# Changing a minibinder against a fungal GSKIP domain

The surface this binder covers combines a helical face, rich in aromatic and acidic side chains, with neighbouring loops and strands. It belongs to a GSKIP domain-containing protein from Hymenochaetaceae, and the binder is a helical miniprotein of 93 residues. All structures and binding effects described here are computed, not measured.

Target sequence: MPSTSASPSSGSSSFFRTELEHALSEQLFGIAGYSMQSSATAHDASAAVTLLERVQIIITLTIRGYQVTGGPVPANENPEFEDLEALLQHYSPMYNTKRTELLVAKLSAESVSDSSW

Starting binder: SLEEELEEEFEGYSDEEVLEIIKEGLKKITKSQFEKLVEIFIEIAKENPEPYMFRIGFRRAAKKGDRKYFLEILEQSPKAAKLFASILINYLN

Predicted starting complex, target first:
């Protein structure tokens, strides 16, 4: 009697969804949180991101890069960014503050380079 | 064309064998060399939408020195893997 099993080849996550989620998970020090949207395709993925300013924006990742595509932002002045950090620095002064605090704390806490590459 | 040259260069290799070549080759370079090679790879890939679409992940993996994630992205594109393998082999020779 054949049994039903999960097929690894039926995975539906696109590169863009996986990359966006992975990048956002690294920014938790500087954002209030995020929630991946279920609308990802082979060409794009989006997430709702709550900034430390308590503002929610929609970040979309495509072949063109990261872009804010929703939230209380000007509709016609949302540039594309090659990395998520640049986008967050552009829209979130509190992100910039937290990033600087982390860099200063890291420099103060140790003098040993990371060699675990 | 570049695609034809890569298919000829790796004729007879499975996708897994190409990835293993990359994995072993990455052990022979520093993180700084890895970052440099990834930027060369992306610049060459600009002419091919498939490898180029992954550039954001490649760049982020290189900055972190994250060989595992880099290989995981390459698993999604045999064409990207062959291009990077060709660049890496040329660098090591």
């Amino acid at each position: 009697m054949p049994s039903t099993s999960a097929s690894p080849s039926s995975g539906s996550s696109s590169f863009f969804r996986t990359e966006l989620e992975h990048a956002l998970s690294e920014q938790l020090f500087g954002i209030a949180g995020y929630s991946m949207q279920s609308s990802a395709t082979a060409h794009d993925a989006s997430a709702a991101v709550t900034l430390l300013e308590r503002v929610q924006i929609i970040i979309t990742l495509t072949i063109r890069g990261y872009q804010v595509t929703g939230g209380p932002v000007p509709a016609n002045e949302n540039p594309e960014f090659e990395d998520l950090e640049a986008l967050l620095q552009h829209y979130s002064p509190m992100y910039n503050t937290k990033r600087t605090e982390l860099l200063v704390a890291k420099l103060s806490a140790e003098s040993v380079s990371d060699s675990s590459w | 064309s570049l695609e034809e040259e890569l298919e000829e260069e790796f004729e007879g290799y499975s996708d897994e064998e190409v990835l293993e070549i990359i994995k072993e080759g990455l052990k022979k370079i520093t993180k700084s060399q890895f970052e440099k090679l990834v930027e060369i790879f992306i610049e060459i890939a600009k002419e091919n939408p498939e490898p180029y679409m992954f550039r954001i992940g490649f760049r982020r993996a290189a900055k972190k020195g994250d060989r595992k994630y880099f290989l995981e992205i390459l698993e999604q594109s045999p064409k990207a893997a062959k291009l990077f393998a060709s660049i890496l082999i040329n660098y090591l020779n």

The binder's fourth and fifth helices meet the target's helical face at Phe15, Phe16, Glu19, His22, Ala23 and Glu26. Helix 4 also reaches target Ile63, Gly65, Tyr66 and Glu82, while a separate patch touches the target's terminal Trp117. Each mutant is made from, and compared with, the current lead, initially the starting binder.

## M53Q

M53Q is predicted to strengthen binding. On binder helix 4, methionine rests against target Phe16 and Ile63, whereas glutamine keeps only the Ile63 contact. Losing a contact does not explain the gain, though a polar tip on a similarly long side chain may suit this site. The mutant becomes the current lead.

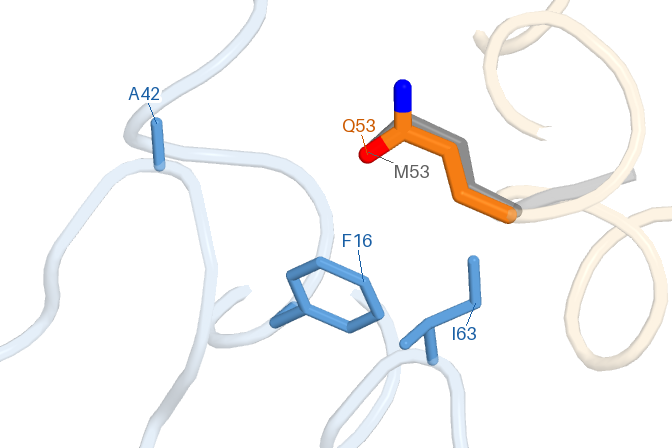
M53Q is shown with the old side chain in gray, the new one in orange, and target Phe16, Ala42 and Ile63 in blue. Only one of the repeated predictions is pictured each time, with dashes for its possible hydrogen bonds; the text goes by what most predictions agree on, which may be fewer bonds.

## I56L

With I56L, predicted affinity decreases sharply. The binder's Ile56, on helix 4, lies against target Glu19 and Tyr66, but the leucine mutant cannot be placed reliably on the target. Since the two side chains are the same size, the fit probably depends on isoleucine's branch near the backbone.

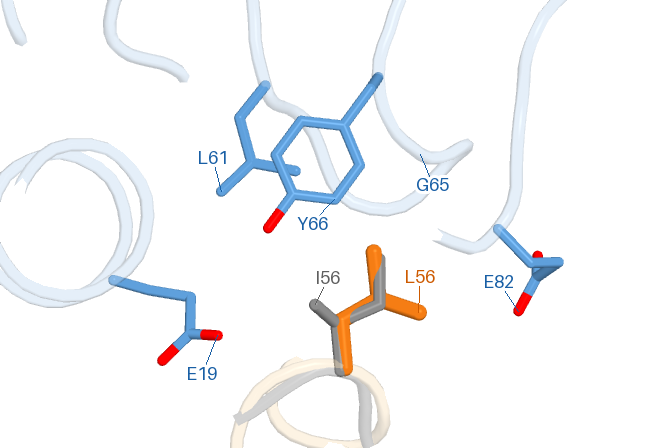
I56L is shown among target Glu19, Leu61, Gly65, Tyr66 and Glu82.

## I44V

I44V leaves predicted binding about the same. Neither side chain at this helix 3 position makes lasting contact with the target, so removing a methyl group plausibly matters little to the interface. The current lead keeps Ile44.

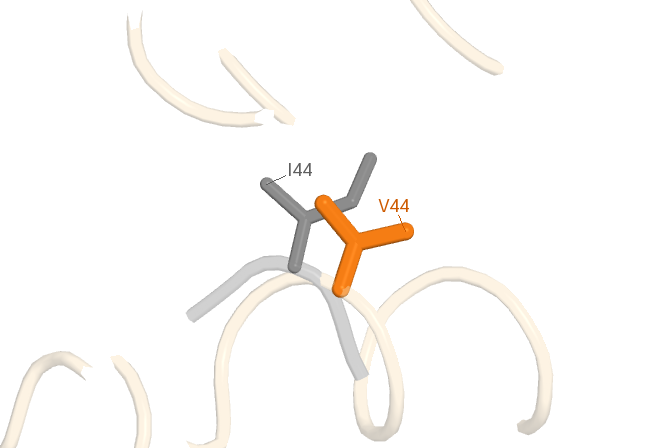
I44V is shown with no target residue near enough to draw.

## Q76L

The Q76L mutant ranks about level with the current lead. Glutamine on binder helix 5 touches target Phe15, and leucine adds target Gly11 and Ser12. Binder Arg60 also gains packing against target Glu19. The added contacts bring no clear benefit, and the change is not kept.

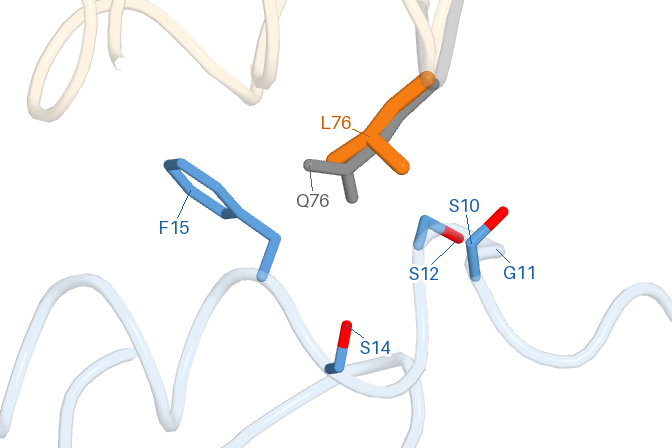
Q76L appears beside target Ser10, Gly11, Ser12, Ser14 and Phe15.

## F54R and I73L

Together, F54R and I73L make the modelled interaction far weaker. Binder Phe54 on helix 4 and Ile73 on helix 5 both lean on target Phe15, while the mutant has no well-defined binding position. A charge in this hydrophobic cluster may be costly, but its effect cannot be separated from that of leucine's different shape.

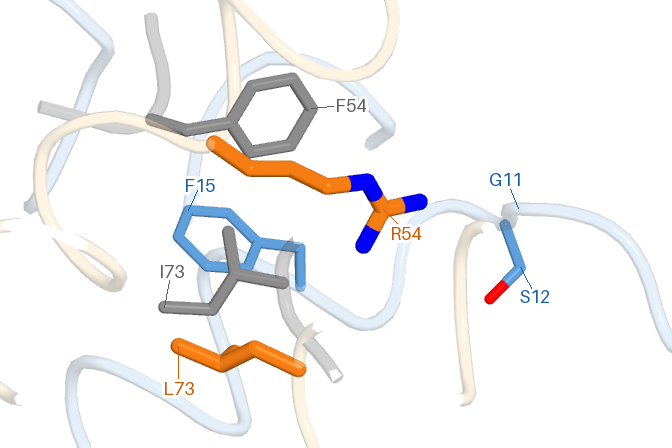
F54R and I73L are drawn with target Gly11, Ser12 and Phe15.

## R59E

Predicted binding is much weaker with R59E. Arg59 on binder helix 4 forms a salt bridge with target Glu82, and with glutamate the binder's placement becomes uncertain. The charge reversal probably turns attraction into repulsion.

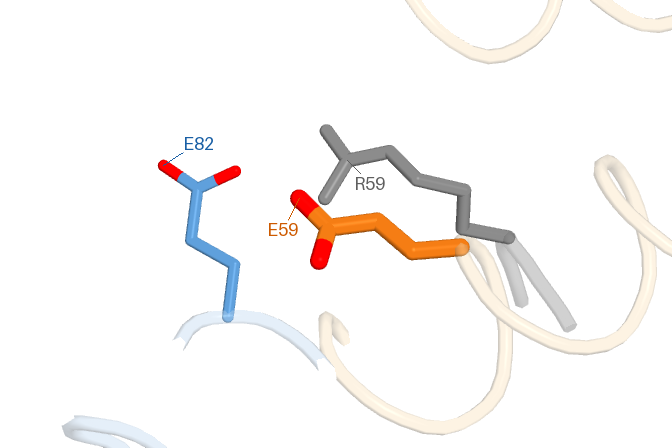
R59E is shown next to target Glu82.

## Q53N

Q53N ranks far worse. The binder's Gln53 touches target Ile63, and the asparagine mutant yields no dependable arrangement of the complex. Asparagine carries the same amide on a chain one carbon shorter and is less comfortable in helices, so reach or helix stability may be at fault.

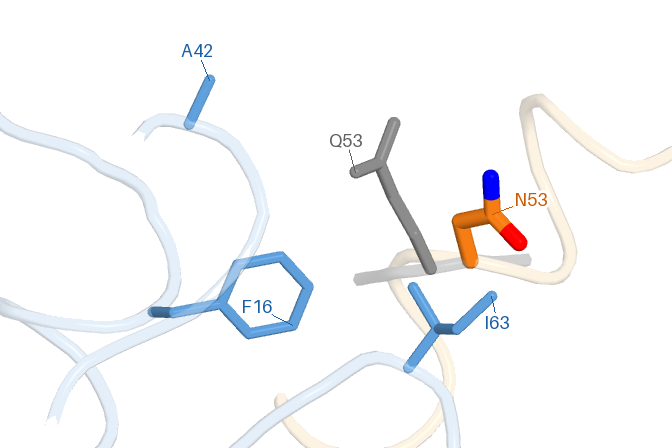
Q53N appears with target Phe16, Ala42 and Ile63.

## Y69L

Y69L is predicted to weaken binding greatly. Tyr69 on binder helix 5 hydrogen-bonds to target Glu19 and lies against target His22. Where the mutant sits is unclear, but leucine offers neither a hydroxyl nor a flat ring, a likely reason for the loss.

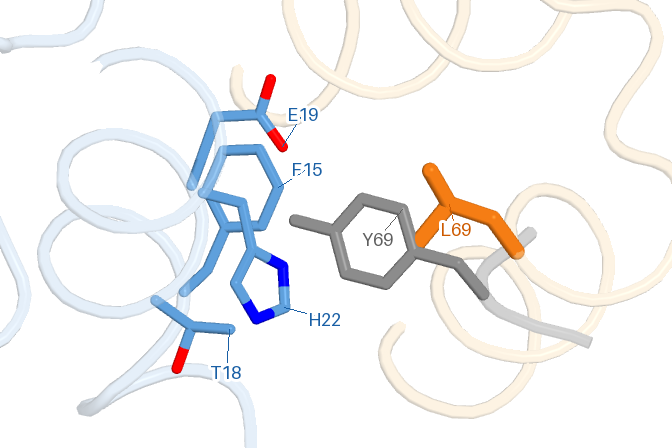
Y69L is shown with target Phe15, Thr18, Glu19 and His22.

## I73V

Predicted affinity decreases with I73V. Valine still touches target Phe15, as isoleucine does, but binder Arg60 loses its packing with target His22 and Ala23, and binder Tyr69 also parts from that histidine. The smaller side chain may let the binder settle differently along the target helix, and Ile73 stays.

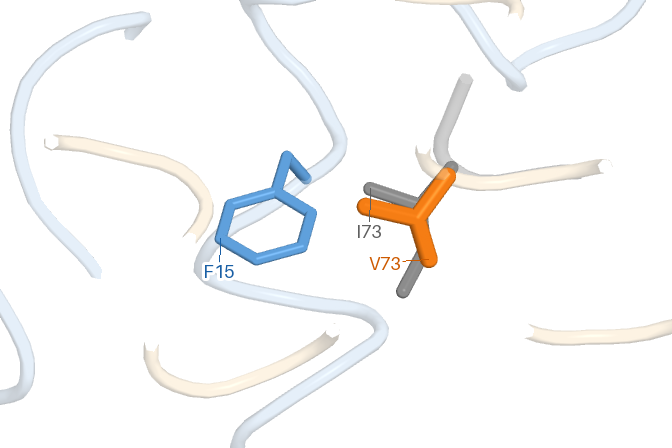
I73V is drawn beside target Phe15.

## Q53K

Q53K makes little difference to the modelled interaction. Lysine keeps glutamine's contact with target Ile63 and also reaches target Phe16. Both side chains are long with polar ends, which may be what this position needs. The current lead retains Gln53.

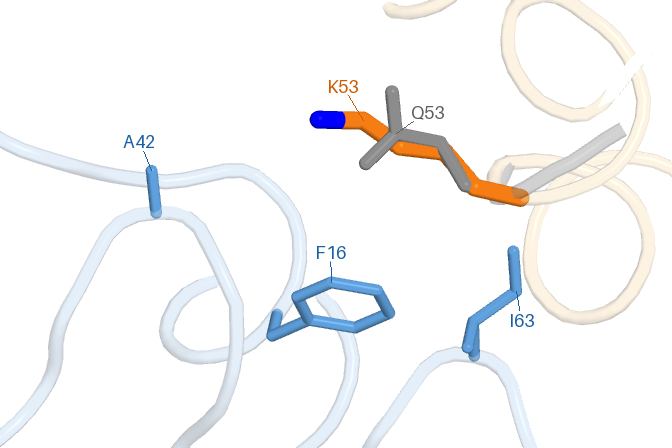
Q53K is shown near target Phe16, Ala42 and Ile63.

## G57K

With G57K, predicted binding is far weaker. Gly57 on binder helix 4 only grazes target Phe15 and Glu19, and the lysine mutant finds no convincing placement. Glycine's lack of a side chain may let the helices approach closely, leaving no room for lysine.

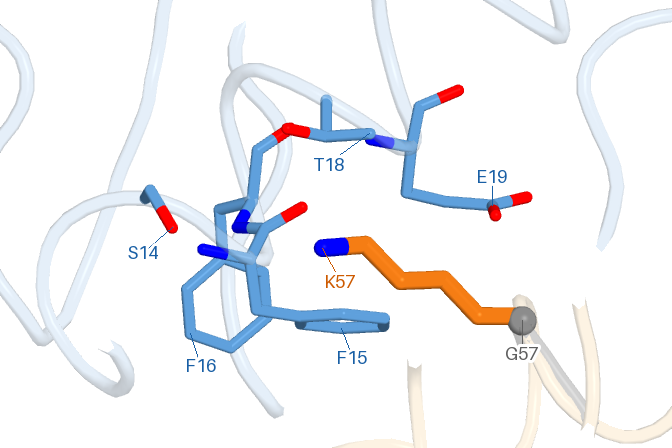
G57K is overlaid on the current lead's pose, near target Phe15, Phe16, Thr18 and Glu19.

## K36E

Predicted affinity increases with K36E. Neither lysine nor glutamate at this helix 3 position consistently touches the target, so the contacts do not explain the gain. The mutant becomes the current lead, carrying M53Q and K36E.

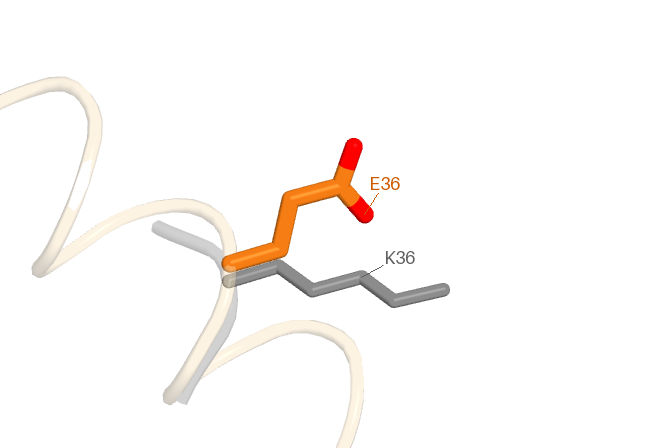
K36E is shown with no target residue within drawing range.

## Q53N and G57D

The mutant combining Q53N and G57D ranks far worse. In the current lead, Gln53 meets target Ile63 and Gly57 brushes target Phe15 and Glu19, but the mutant's contacts cannot be assigned reliably. Q53N is already very costly alone, so aspartate's share is unknown, although an acid near target Glu19 could be repelled.

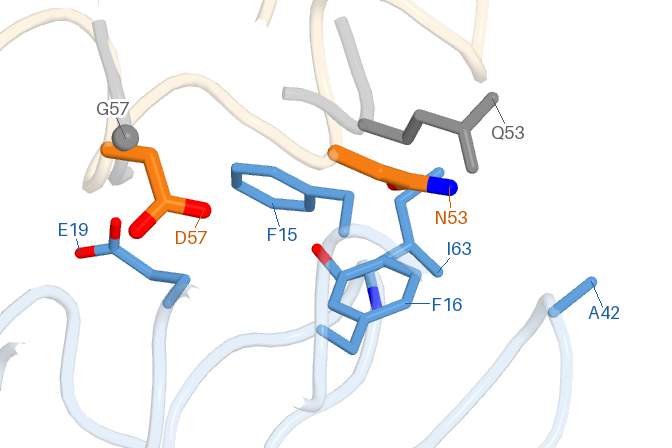
Q53N and G57D are overlaid on the current lead's pose, with target Phe15, Phe16, Glu19, Ala42 and Ile63.

## L19I and Q53M

Pairing L19I with Q53M is predicted to weaken binding. Binder position 19, on helix 2, has no persistent target contact before or after. Methionine at binder position 53 keeps target Ile63 and regains target Phe16. The result agrees with the earlier preference for glutamine, though L19I may contribute, and neither change is kept.

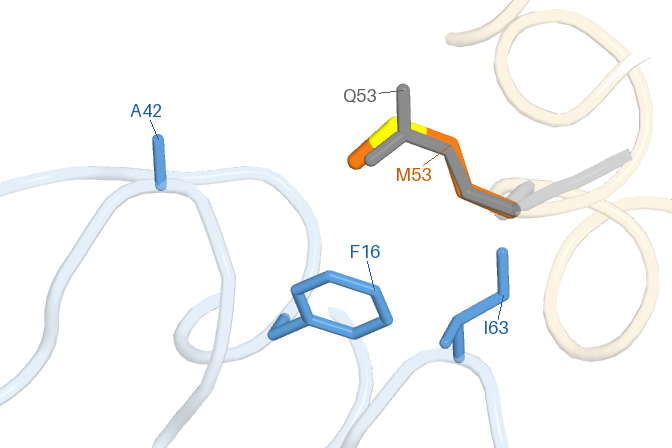
Q53M is drawn with target Phe16, Ala42 and Ile63.

## Y69T

The modelled interaction gets much weaker with Y69T. Tyrosine's hydrogen bond to target Glu19 and its packing against target His22 both disappear, and threonine makes no lasting contact in their place. Taken with Y69L, this suggests that neither a hydroxyl nor hydrophobic bulk suffices without the ring's reach and shape.

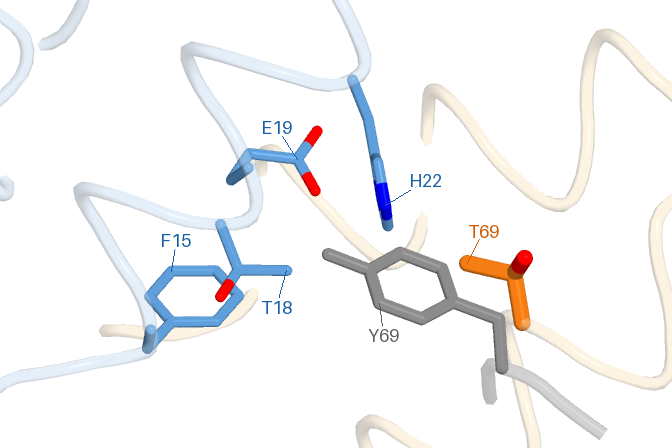
Y69T appears beside target Phe15, Thr18, Glu19 and His22.

## P51I and F54Y

With P51I and F54Y together, predicted binding is stronger. On binder helix 4, position 51 makes no regular target contact as either residue, while Tyr54 preserves phenylalanine's contact with target Phe15. Binder Arg60 gains packing against target Glu26. Replacing proline may adjust the helix, and tyrosine adds a polar edge to the ring, but neither change is tested alone. Both join the current lead.

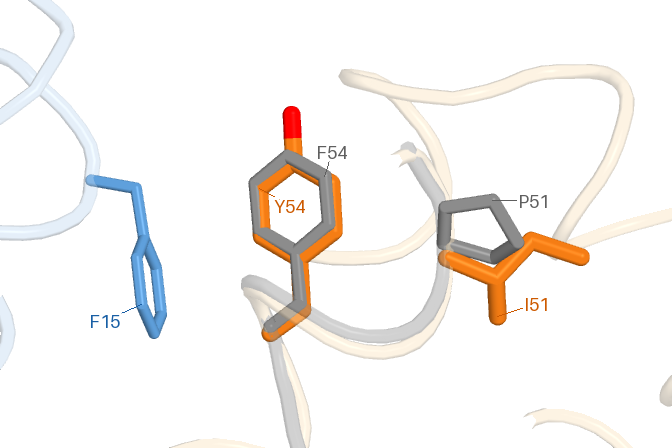
F54Y and P51I are shown with target Phe15.

## I56Q and I73M

Predicted affinity decreases steeply when I56Q is combined with I73M. At binder position 56, glutamine keeps target Glu19 and Tyr66 but trades target Gly65 and Glu82 for Leu61. Binder Met73 loses isoleucine's contact with target Phe15.

Elsewhere, binder Tyr69 loses target Glu19 and His22, while binder Arg60 gains a hydrogen bond to that histidine and leaves target Ala23. The two isoleucines may help seat the whole interface, though the loss cannot be assigned to either change.

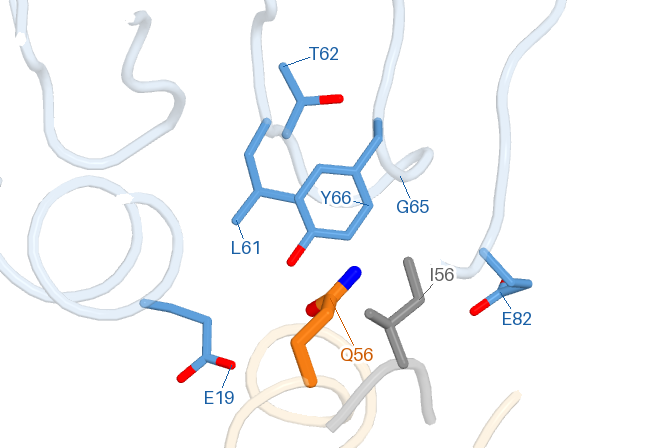
I56Q is shown among target Glu19, Leu61, Thr62, Gly65, Tyr66 and Glu82.

## G57N

G57N ranks far worse than the current lead. Where glycine lightly touches target Phe15 and Glu19, asparagine leaves the binder without a reliable position. A neutral side chain thus shares lysine's outcome, which points to crowding more than charge.

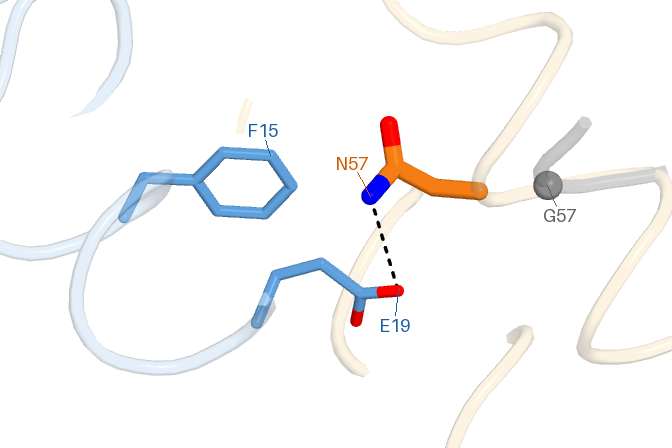
G57N is drawn beside target Phe15 and Glu19.

## The resulting design

The best design carries K36E, P51I, M53Q and F54Y. It ranks far better than the starting binder, and its interface is predicted with confidence.

Final binder: SLEEELEEEFEGYSDEEVLEIIKEGLKKITKSQFEELVEIFIEIAKENPEIYQYRIGFRRAAKKGDRKYFLEILEQSPKAAKLFASILINYLN

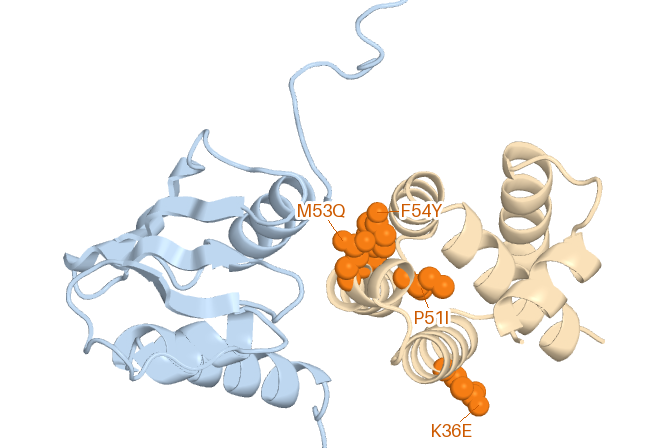
The final complex shows the target in pale blue and the binder in pale orange, with side chains that differ from the start as orange spheres.

## What this target wants from a binder

The predictions favor positive side chains facing the target's acids. Binder Arg55 and Arg59 pair with target Glu82, binder Arg60 with target Glu19 and Glu26, and binder Lys64 with target Glu26. Arg55 also hydrogen-bonds to the backbone of target Ile63. Of these binder residues only Arg59 is tested, and reversing its charge is strongly disfavored.

Around these charges, the predictions favor specific shapes: binder Ile56 against target Glu19 and Tyr66, and binder Tyr69 reaching target Glu19 and His22. Target Phe15 appears best served by an aromatic ring at binder position 54 and isoleucine at 73. Binder position 53 seems to need a long, polar-tipped side chain, such as glutamine or lysine, beside target Ile63.

In the binder, the predictions argue against adding a side chain at Gly57, shortening Gln53 or Ile73, moving the branch of Ile56, or removing the ring of Tyr69. Even conservative changes at these positions can cost predicted affinity, and extra contacts alone need not raise it.